# A minibinder for a CheX-like domain protein

The target is a chemotaxis phosphatase CheX-like domain-containing protein from the PVC group.

Target sequence: MTEETTDAFIRLAHEMVIESTDQAYQMMLGGMPKELETLPVPDGFQDKVYDFLGTIQATGERSIQLSLGLDEEPLKALCGIMMGAEMDDETILMGCQQELLNIILGGTIGALSQLVSLKLQVPRMEKTAKHPFSPSKSFAQILSFTSDRVHLEFLLAVTHEKN

Starting binder: HKLTKKEIIIAIFAAYYPRLYSILKFLKNLAKKHPDGEGGIEIIIERFFKFLARKAGVTDEEDREFIRELFDQFLEDFDSQ

Folding the sequences together gives this model.
């Protein structure tokens, strides 16, 4: 079996999410990430529990799901960069995580709009949760962004082509 | 016939306008509840300016001034709500 027969939509969606995430990083967090890469999902990834797990979907004939898990201290750091001030209110912290996801996937579906019609759903937040991931229904990768100030690991999942 | 630099700047601004609006609306609502968050609005505006200038390949002051005019007009409309 070879991944070269993987659906062209999956490759394009990954490229657009990567571009949109880089843009969101510049707009909301400032500067450029020093390292930006796509990684296979490691063994045991599904078992990791985060203090805060945000998920957003874009749905249509195909679906794109993006999720971000952060423990409390990394999330406070992220929000501090976004706001220019320390924040410790849980509602504010979750709102920052949701807005980052909304901007990334919103930009992604905007970039794809001439090829496919996808509807952006409202972001969801869960506490003490794991990434939602179903390998039988979707192709997934880790999108890793690293800079001096933050390290973000997203799970990006795209549904397989319909028969 | 090629697009002028100003036409390119306008097109890029229009493409990112919904994201700017969304982020600023989020921050404005947040600042109502937590006044210490008001500094984030200025920070995001500066980051967007730098991002747009970089994306458009703007290096001279005339084109930077044009970007400022677009932001000033946007902020005037945004603040009137």
């Amino acid at each position: 079996m070879t991944e070269e027969t993987t659906d062209a939509f999956i490759r394009l969606a990954h490229e657009m999410v990567i571009e949109s995430t880089d843009q969101a990083y510049q707009m909301m967090l400032g500067g450029m990430p020093k390292e930006l890469e796509t990684l296979p999902v490691p063994d045991g990834f599904q078992d990791k529990v985060y203090d805060f797990l945000g998920t957003i979907q874009a749905t249509g004939e195909r679906s794109i799901q993006l999720s971000l898990g952060l423990d409390e201290e990394p999330l406070k750091a992220l929000c501090g960069i976004m706001m220019g001030a320390e924040m410790d209110d849980e509602t504010i912290l979750m709102g920052c995580q949701q807005e980052l996801l909304n901007i990334i996937l919103g930009g992604t579906i905007g970039a794809l709009s001439q090829l496919v019609s996808l509807k952006l759903q409202v972001p969801r937040m869960e506490k003490t949760a794991k990434h939602p991931f179903s390998p039988s229904k979707s192709f997934a990768q880790i999108l890793s962004f690293t800079s001096d100030r933050v390290h973000l690991e997203f799970l990006l999942a795209v549904t397989h082509e319909k028969n | 016939h090629k697009l002028t630099k100003k036409e390119i700047i306008i097109a890029i601004f229009a493409a990112y306008y919904p994201r700017l609006y969304s982020i600023l609306k989020f921050l404005k609502n947040l600042a109502k509840k937590h006044p210490d968050g008001e500094g984030g609005i200025e920070i995001i505006i500066e980051r967007f300016f730098k991002f747009l200038a970089r994306k458009a390949g703007v290096t001279d002051e005339e084109d930077r001034e044009f970007i400022r005019e677009l932001f000033d007009q946007f902020l005037e409309d945004f603040d009137s709500q």

Every structure and binding effect described here is a computational prediction, not a measurement.

## The faces of the two binder helices

In the first trial, the predicted binding call for Y16→D together with R47→W is a large loss. Originally, Y16 on binder helix 1 hydrogen-bonds to the target's Q23 and lies against M27. R47 on helix 2 runs along the target's M27 to G30 and hydrogen-bonds to the backbone of M28 and I81. The variant cannot be placed reliably, so neither change can be singled out, and the starting binder remains the working design.

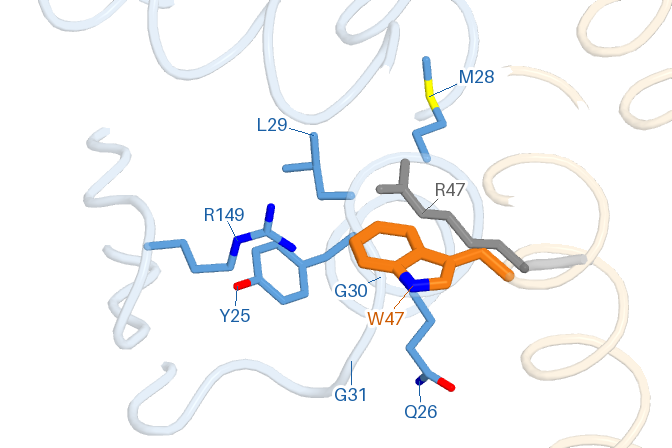
R47→W overlaid on the earlier pose near the target's M28, L29 and G30, with the old side chain gray, the new one orange and target residues blue, as in all close-ups. Only one of the repeated predictions is pictured each time, with dashes for its possible hydrogen bonds; the text goes by what most predictions agree on, which may be fewer bonds.

Following F26→S, the binder is expected to hold the target less tightly. The helix 1 phenylalanine covers the target's G95, C96 and E99. Serine reaches only E99, forming a hydrogen bond while the binder's S22 loses its own to that residue. Target glycine offers a flat spot for a ring, and a small polar group is probably a poor substitute. F26 stays.

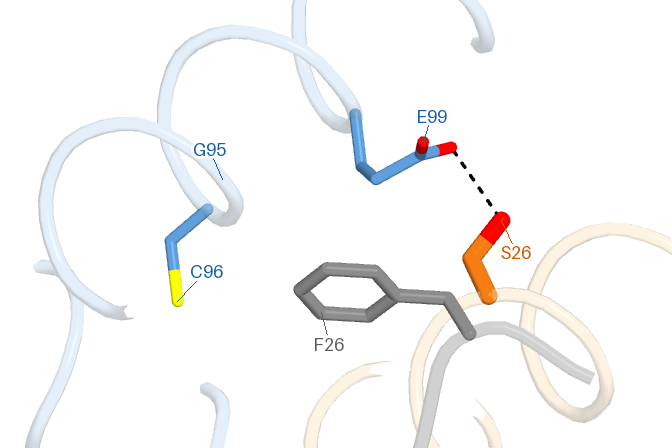
F26→S with the target's G95, C96 and E99.

L27→Y appears inconsequential for predicted binding. Leucine, on helix 1, rests on the target's M83. Tyrosine keeps that contact, extends to M82 and hydrogen-bonds to its backbone. The extra contacts bring no clear benefit, and the working design keeps leucine.

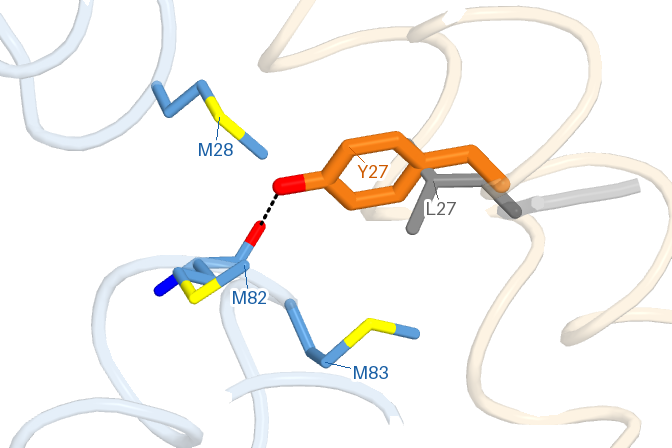
L27→Y with the target's M28, M82 and M83.

## Helix 2 and the surface around target M83

The computed affinity conferred by G37→A exceeds that of the working design. Both residues, at the start of binder helix 2, only graze the target's M83 and M87. Elsewhere, the binder's R47 gains a hydrogen bond to the backbone of target M82, while binder G40 loses its backbone bond to M83. Alanine favors a helix more than glycine does, so it may steady this segment. A37 is carried forward.

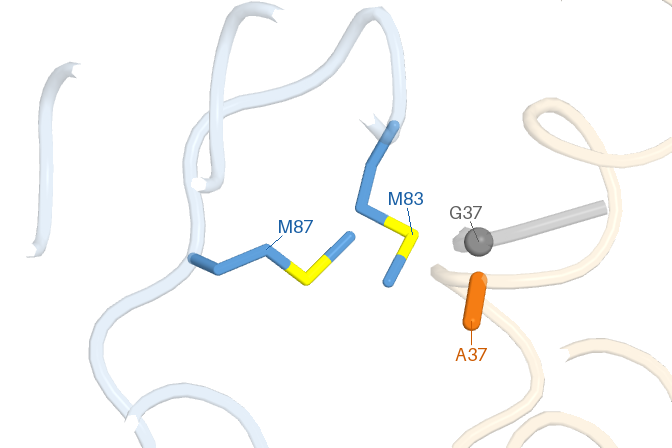
G37→A with the target's M83 and M87.

The modeled complex suggests that G39→I with R47→L greatly loosens binding. Binder G39 makes only a glancing contact with the target's M83, whereas R47 bonds to the target backbone at M28, I81 and M82. Leucine cannot supply those side-chain hydrogen bonds, and isoleucine adds bulk where there was none. With no dependable pose, their effects cannot be separated. Both are dropped.

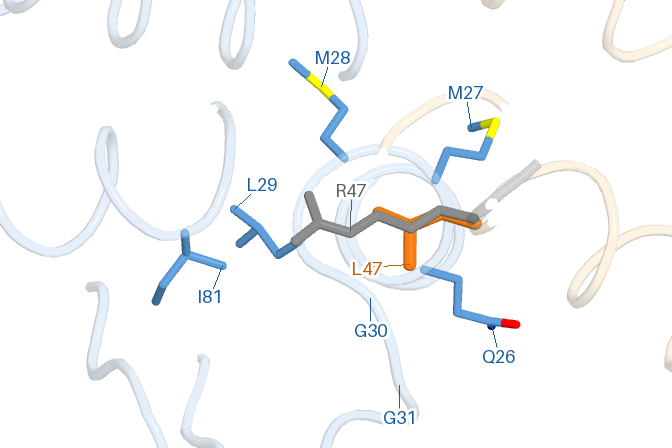
R47→L overlaid on the earlier pose, with the target's Q26 to G31 and I81.

With I43→L and F51→I, predicted binding goes down sharply. On helix 2, I43 sits against the target's G84, while leucine just brushes I81 to G84. The F51 ring spans the target's Q23, Q26 and M27, but isoleucine no longer reaches Q23. The binder's R47 also loses its bond to target M82. Thinner coverage may be the cause, though this trial cannot apportion it, and neither change is kept.

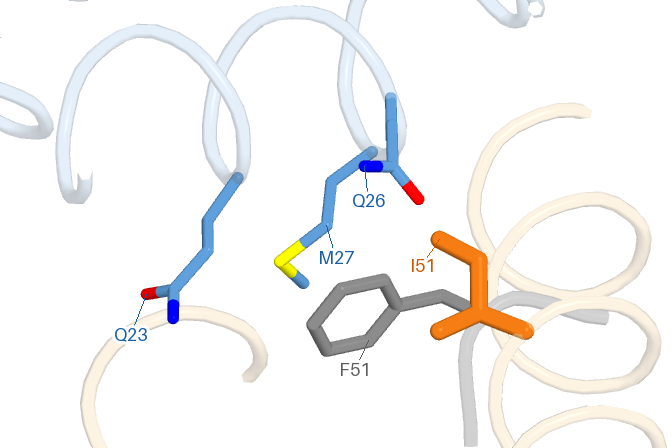
F51→I with the target's Q23, Q26 and M27.

The computed call for A37→L is a large loss. Leucine makes firm contact with the target's M87, which alanine only skims, while the binder's R47 comes away from target M27. These small differences do not explain so steep a fall. Perhaps the larger side chain disturbs how helix 2 sits. Alanine stays.

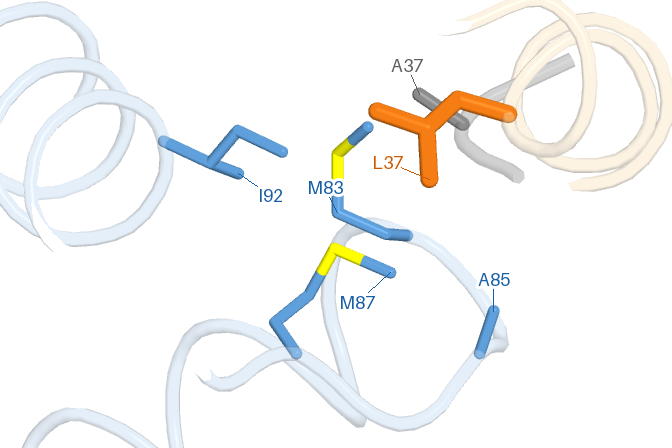
A37→L with the target's M83, A85, M87 and I92.

Following R47→N, the binder is predicted to bind less tightly. Asparagine still touches the target's M27 and G30 but makes none of arginine's three backbone hydrogen bonds. The binder's G40 regains its bond to target M83, and binder I43 leaves G84. Arginine's length and multiple donors seem to let it bridge two stretches of target backbone, which apparently outweighs the nearby like charge of target R149. R47 is retained.

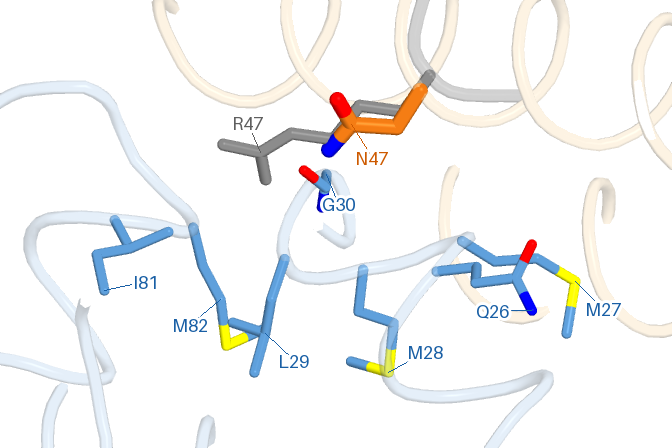
R47→N with the target's Q26 to G30, I81 and M82.

## The middle of helix 1

I23→S appears strongly detrimental to predicted binding. The binder's isoleucine nestles against the target's M28 and I103. Serine gives up both contacts and hydrogen-bonds to target E99 instead. As at binder position 26, a polar link to that glutamate seems unable to replace hydrophobic burial, so I23 stays.

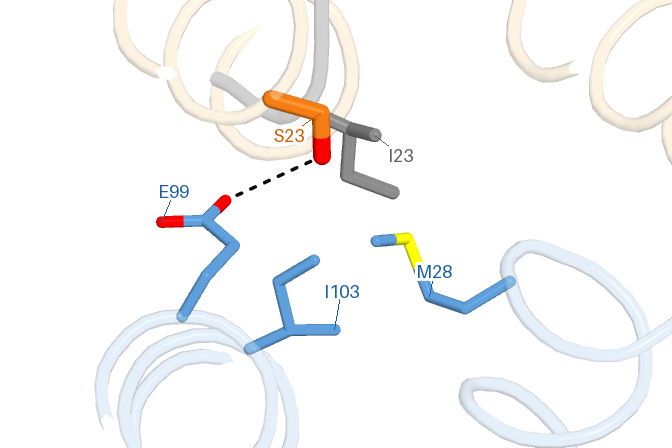
I23→S with the target's M28, E99 and I103.

The expected affinity conferred by F26→L with L27→F trails that of the working design by a wide margin. The exchange takes the ring off the target's G95, C96 and E99 and moves it to the position facing M83, and no reliable pose results. Since tyrosine is tolerated at binder position 27, losing F26 is the likelier cause, although neither change is tested alone. The pair is rejected.

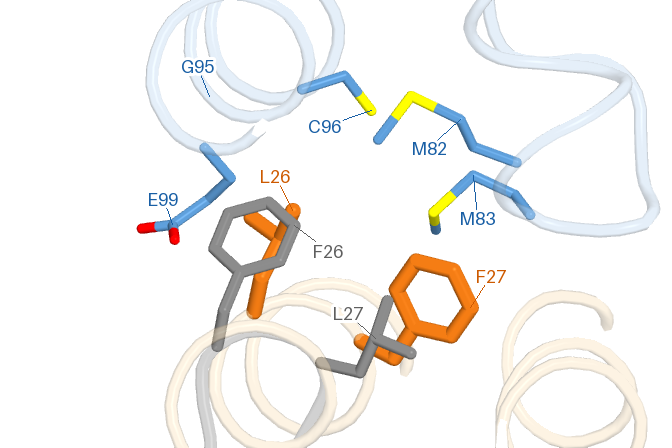
F26→L and L27→F with the target's M82, M83, G95, C96 and E99.

## Along the length of helix 2

The model suggests that G40→L loosens binding severely. Binder G40 lightly touches the target's M82 and M83, and in the starting design their backbones are close enough for G40 to hydrogen-bond to M83. The leucine variant finds no convincing placement, probably because so close an approach leaves little room for a side chain. Glycine remains.

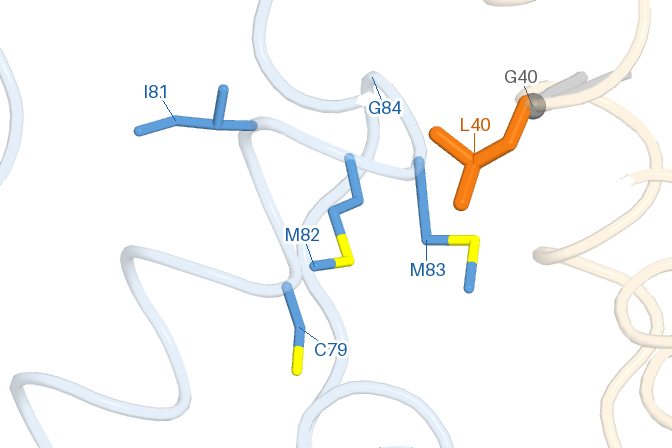
G40→L overlaid on the earlier pose, with the target's C79 and I81 to G84.

With I43→L and F48→I, predicted binding goes up. Binder position 43 again trades firm contact with the target's G84 for light contact with I81 to G84, and I48 only grazes the target M27 that F48 leaned on. The binder's I23 gains M27, while its I44 loses M28. The contacts do not readily explain the gain, and neither change can take the credit. Because I43→L is tolerated here, F51→I becomes the stronger suspect in their earlier pairing. L43 and I48 both enter the working design.

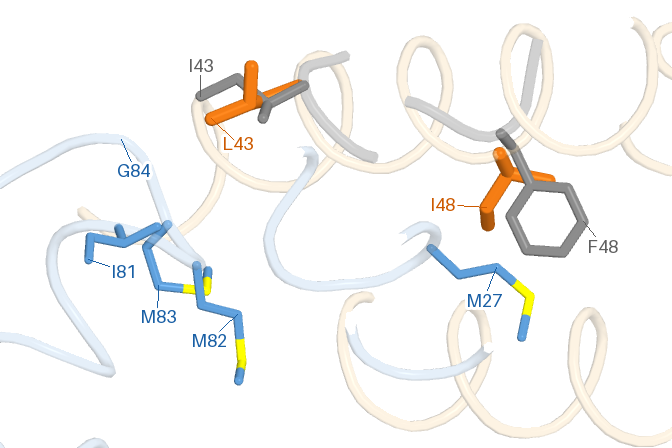
I43→L and F48→I with the target's M27 and I81 to G84.

The predicted call for R47→N with F49→A is a large loss. Asparagine again forfeits the bonds to the target backbone at M28, I81 and M82, and now touches only G30. Neither residue at binder position 49 has lasting contact with the target. The fall is steeper than for R47→N alone, so F49 may support the binder's own fold, though the working design has also changed in between. Both are set aside.

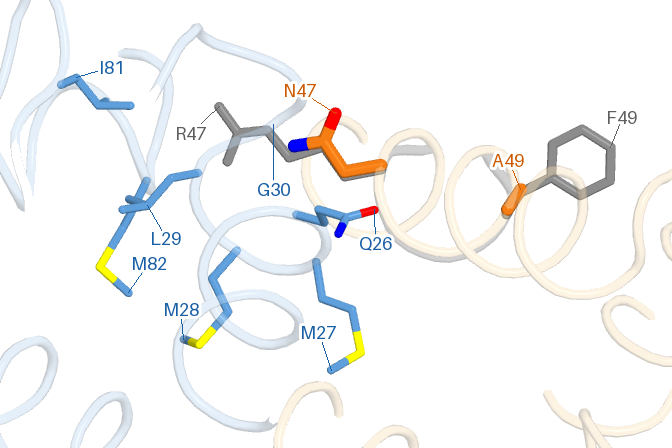
R47→N and F49→A, shown with the target's Q26 to G30, I81 and M82.

## The patches around target Q23, M83 and I92

Following Y16→F and D36→E, the binder is expected to bind more tightly. Without the hydroxyl, binder residue 16 loses its hydrogen bond to the target's Q23, but the ring stays against Q23 and adds contact with M27. At the start of helix 2, D36 only skims the target's M87, whereas the longer glutamate rests on I92. Either could help by improving packing, and the two are carried forward together.

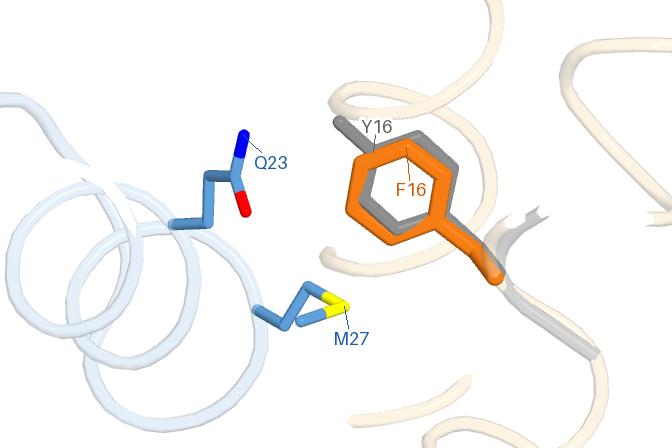
Y16→F with the target's Q23 and M27.

L30→R with L43→I appears very harmful to modeled binding. Binder L30, late in helix 1, lies on the target's I92. Arginine touches both I92 and M83, while the restored isoleucine at 43 only brushes G84. The binder's E36 loses target I92, and its S22 loses a hydrogen bond to N102. A charge on this hydrophobic patch is a plausible cost, but the reversal at 43 may contribute. Neither is adopted.

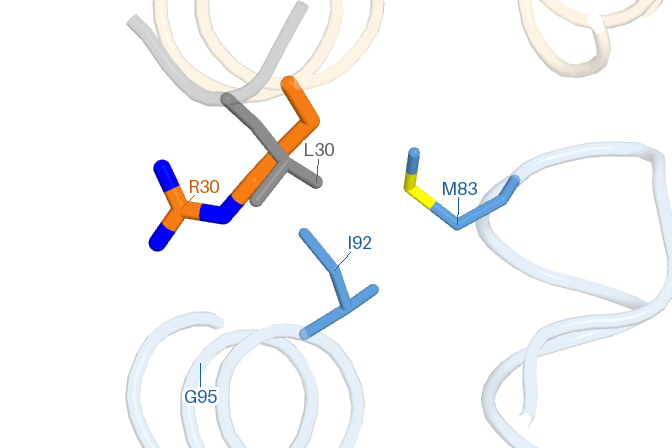
L30→R with the target's M83, I92 and G95.

The predicted affinity conferred by L30→V with G40→A falls far short of the working design's. Valine contacts the target's M83 and M87 as well as I92, and alanine presses on M83, but the whole pose shifts. At the other end of the interface, the binder's F16 and R19 both lose hold of target Q23. Even a methyl at 40 may displace the binder, which would fit the leucine result, although valine's role is not isolated. Both are discarded.

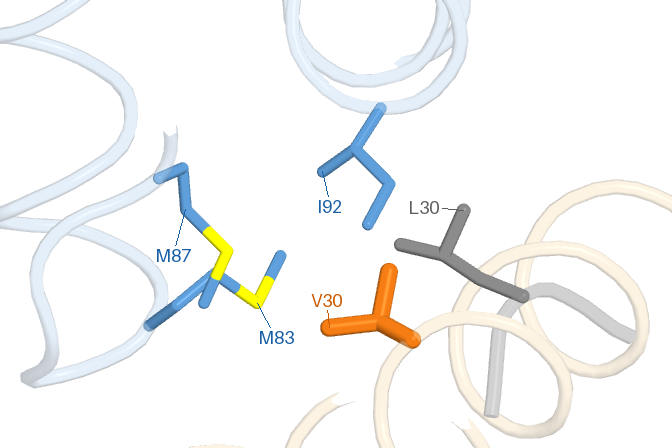
L30→V with the target's M83, M87 and I92.

The modeled complex suggests that L27→A leaves binding about unchanged. Alanine hardly reaches the target's M83, but the binder's L30 picks up that contact, while its E36 and I48 lose target I92 and M27 respectively. With both tyrosine and alanine tolerated, side-chain size seems to matter little at position 27. The working design keeps leucine.

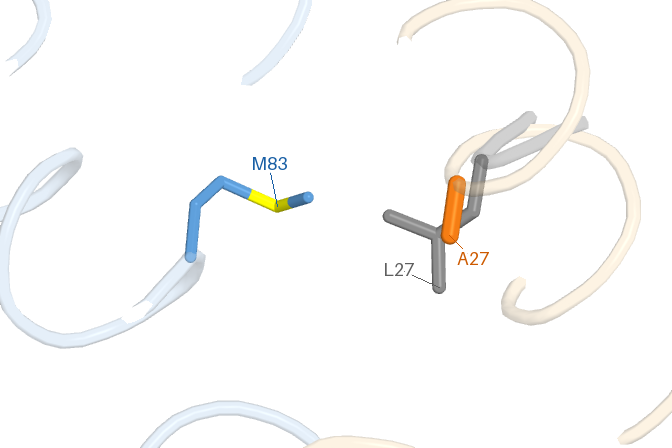
L27→A with the target's M83.

## The interface as a whole

The best design carries Y16→F, D36→E, G37→A, I43→L and F48→I. It has a confidently modeled interface and is predicted to bind far better than the starting binder.

Final binder: HKLTKKEIIIAIFAAFYPRLYSILKFLKNLAKKHPEAEGGIELIIERIFKFLARKAGVTDEEDREFIRELFDQFLEDFDSQ

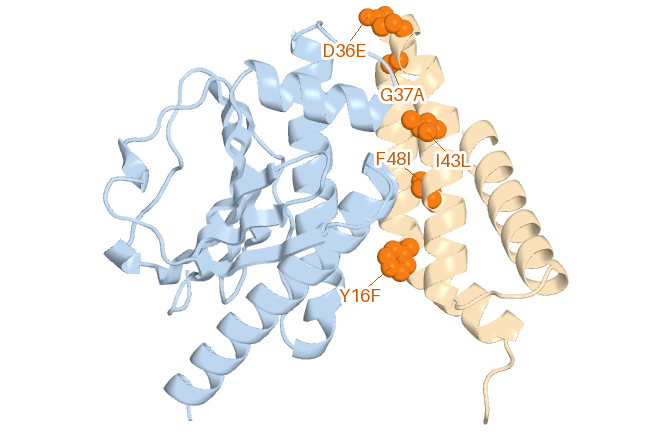
The final complex, with the target pale blue, the binder pale orange and side chains that differ from the start as orange spheres.

The predictions favor a binder that covers this target's methionine-rich surface with hydrophobic side chains. On binder helix 1, that means an aliphatic residue at 23 against the target's M27, M28 and I103, and an aromatic ring at 26 over G95, C96 and E99. Replacing either with serine is disfavored, even though it bonds to E99. Binder F16 and F51 over the target's Q23 and M27, and binder L30 on I92, also look worth keeping, though that evidence comes from paired changes. Position 27 is permissive.

The main polar anchor the predictions support is binder R47, bonded to the target backbone at M28, L29, I81 and M82, and no variant that replaces it holds up. Binder R19 and S22 add hydrogen bonds to the target's Q23, E99 and N102, but neither is tested.

Where helix 2 passes the target's M83, the predictions favor small residues, with alanine at 37 and glycine at 40, and argue against leucine at either. Binder E36, L43 and I48 are favored only as members of their pairs. Extra contacts are no guide by themselves, and the models favor preserving hydrophobic cover, the arginine bridge and the close approach of helix 2.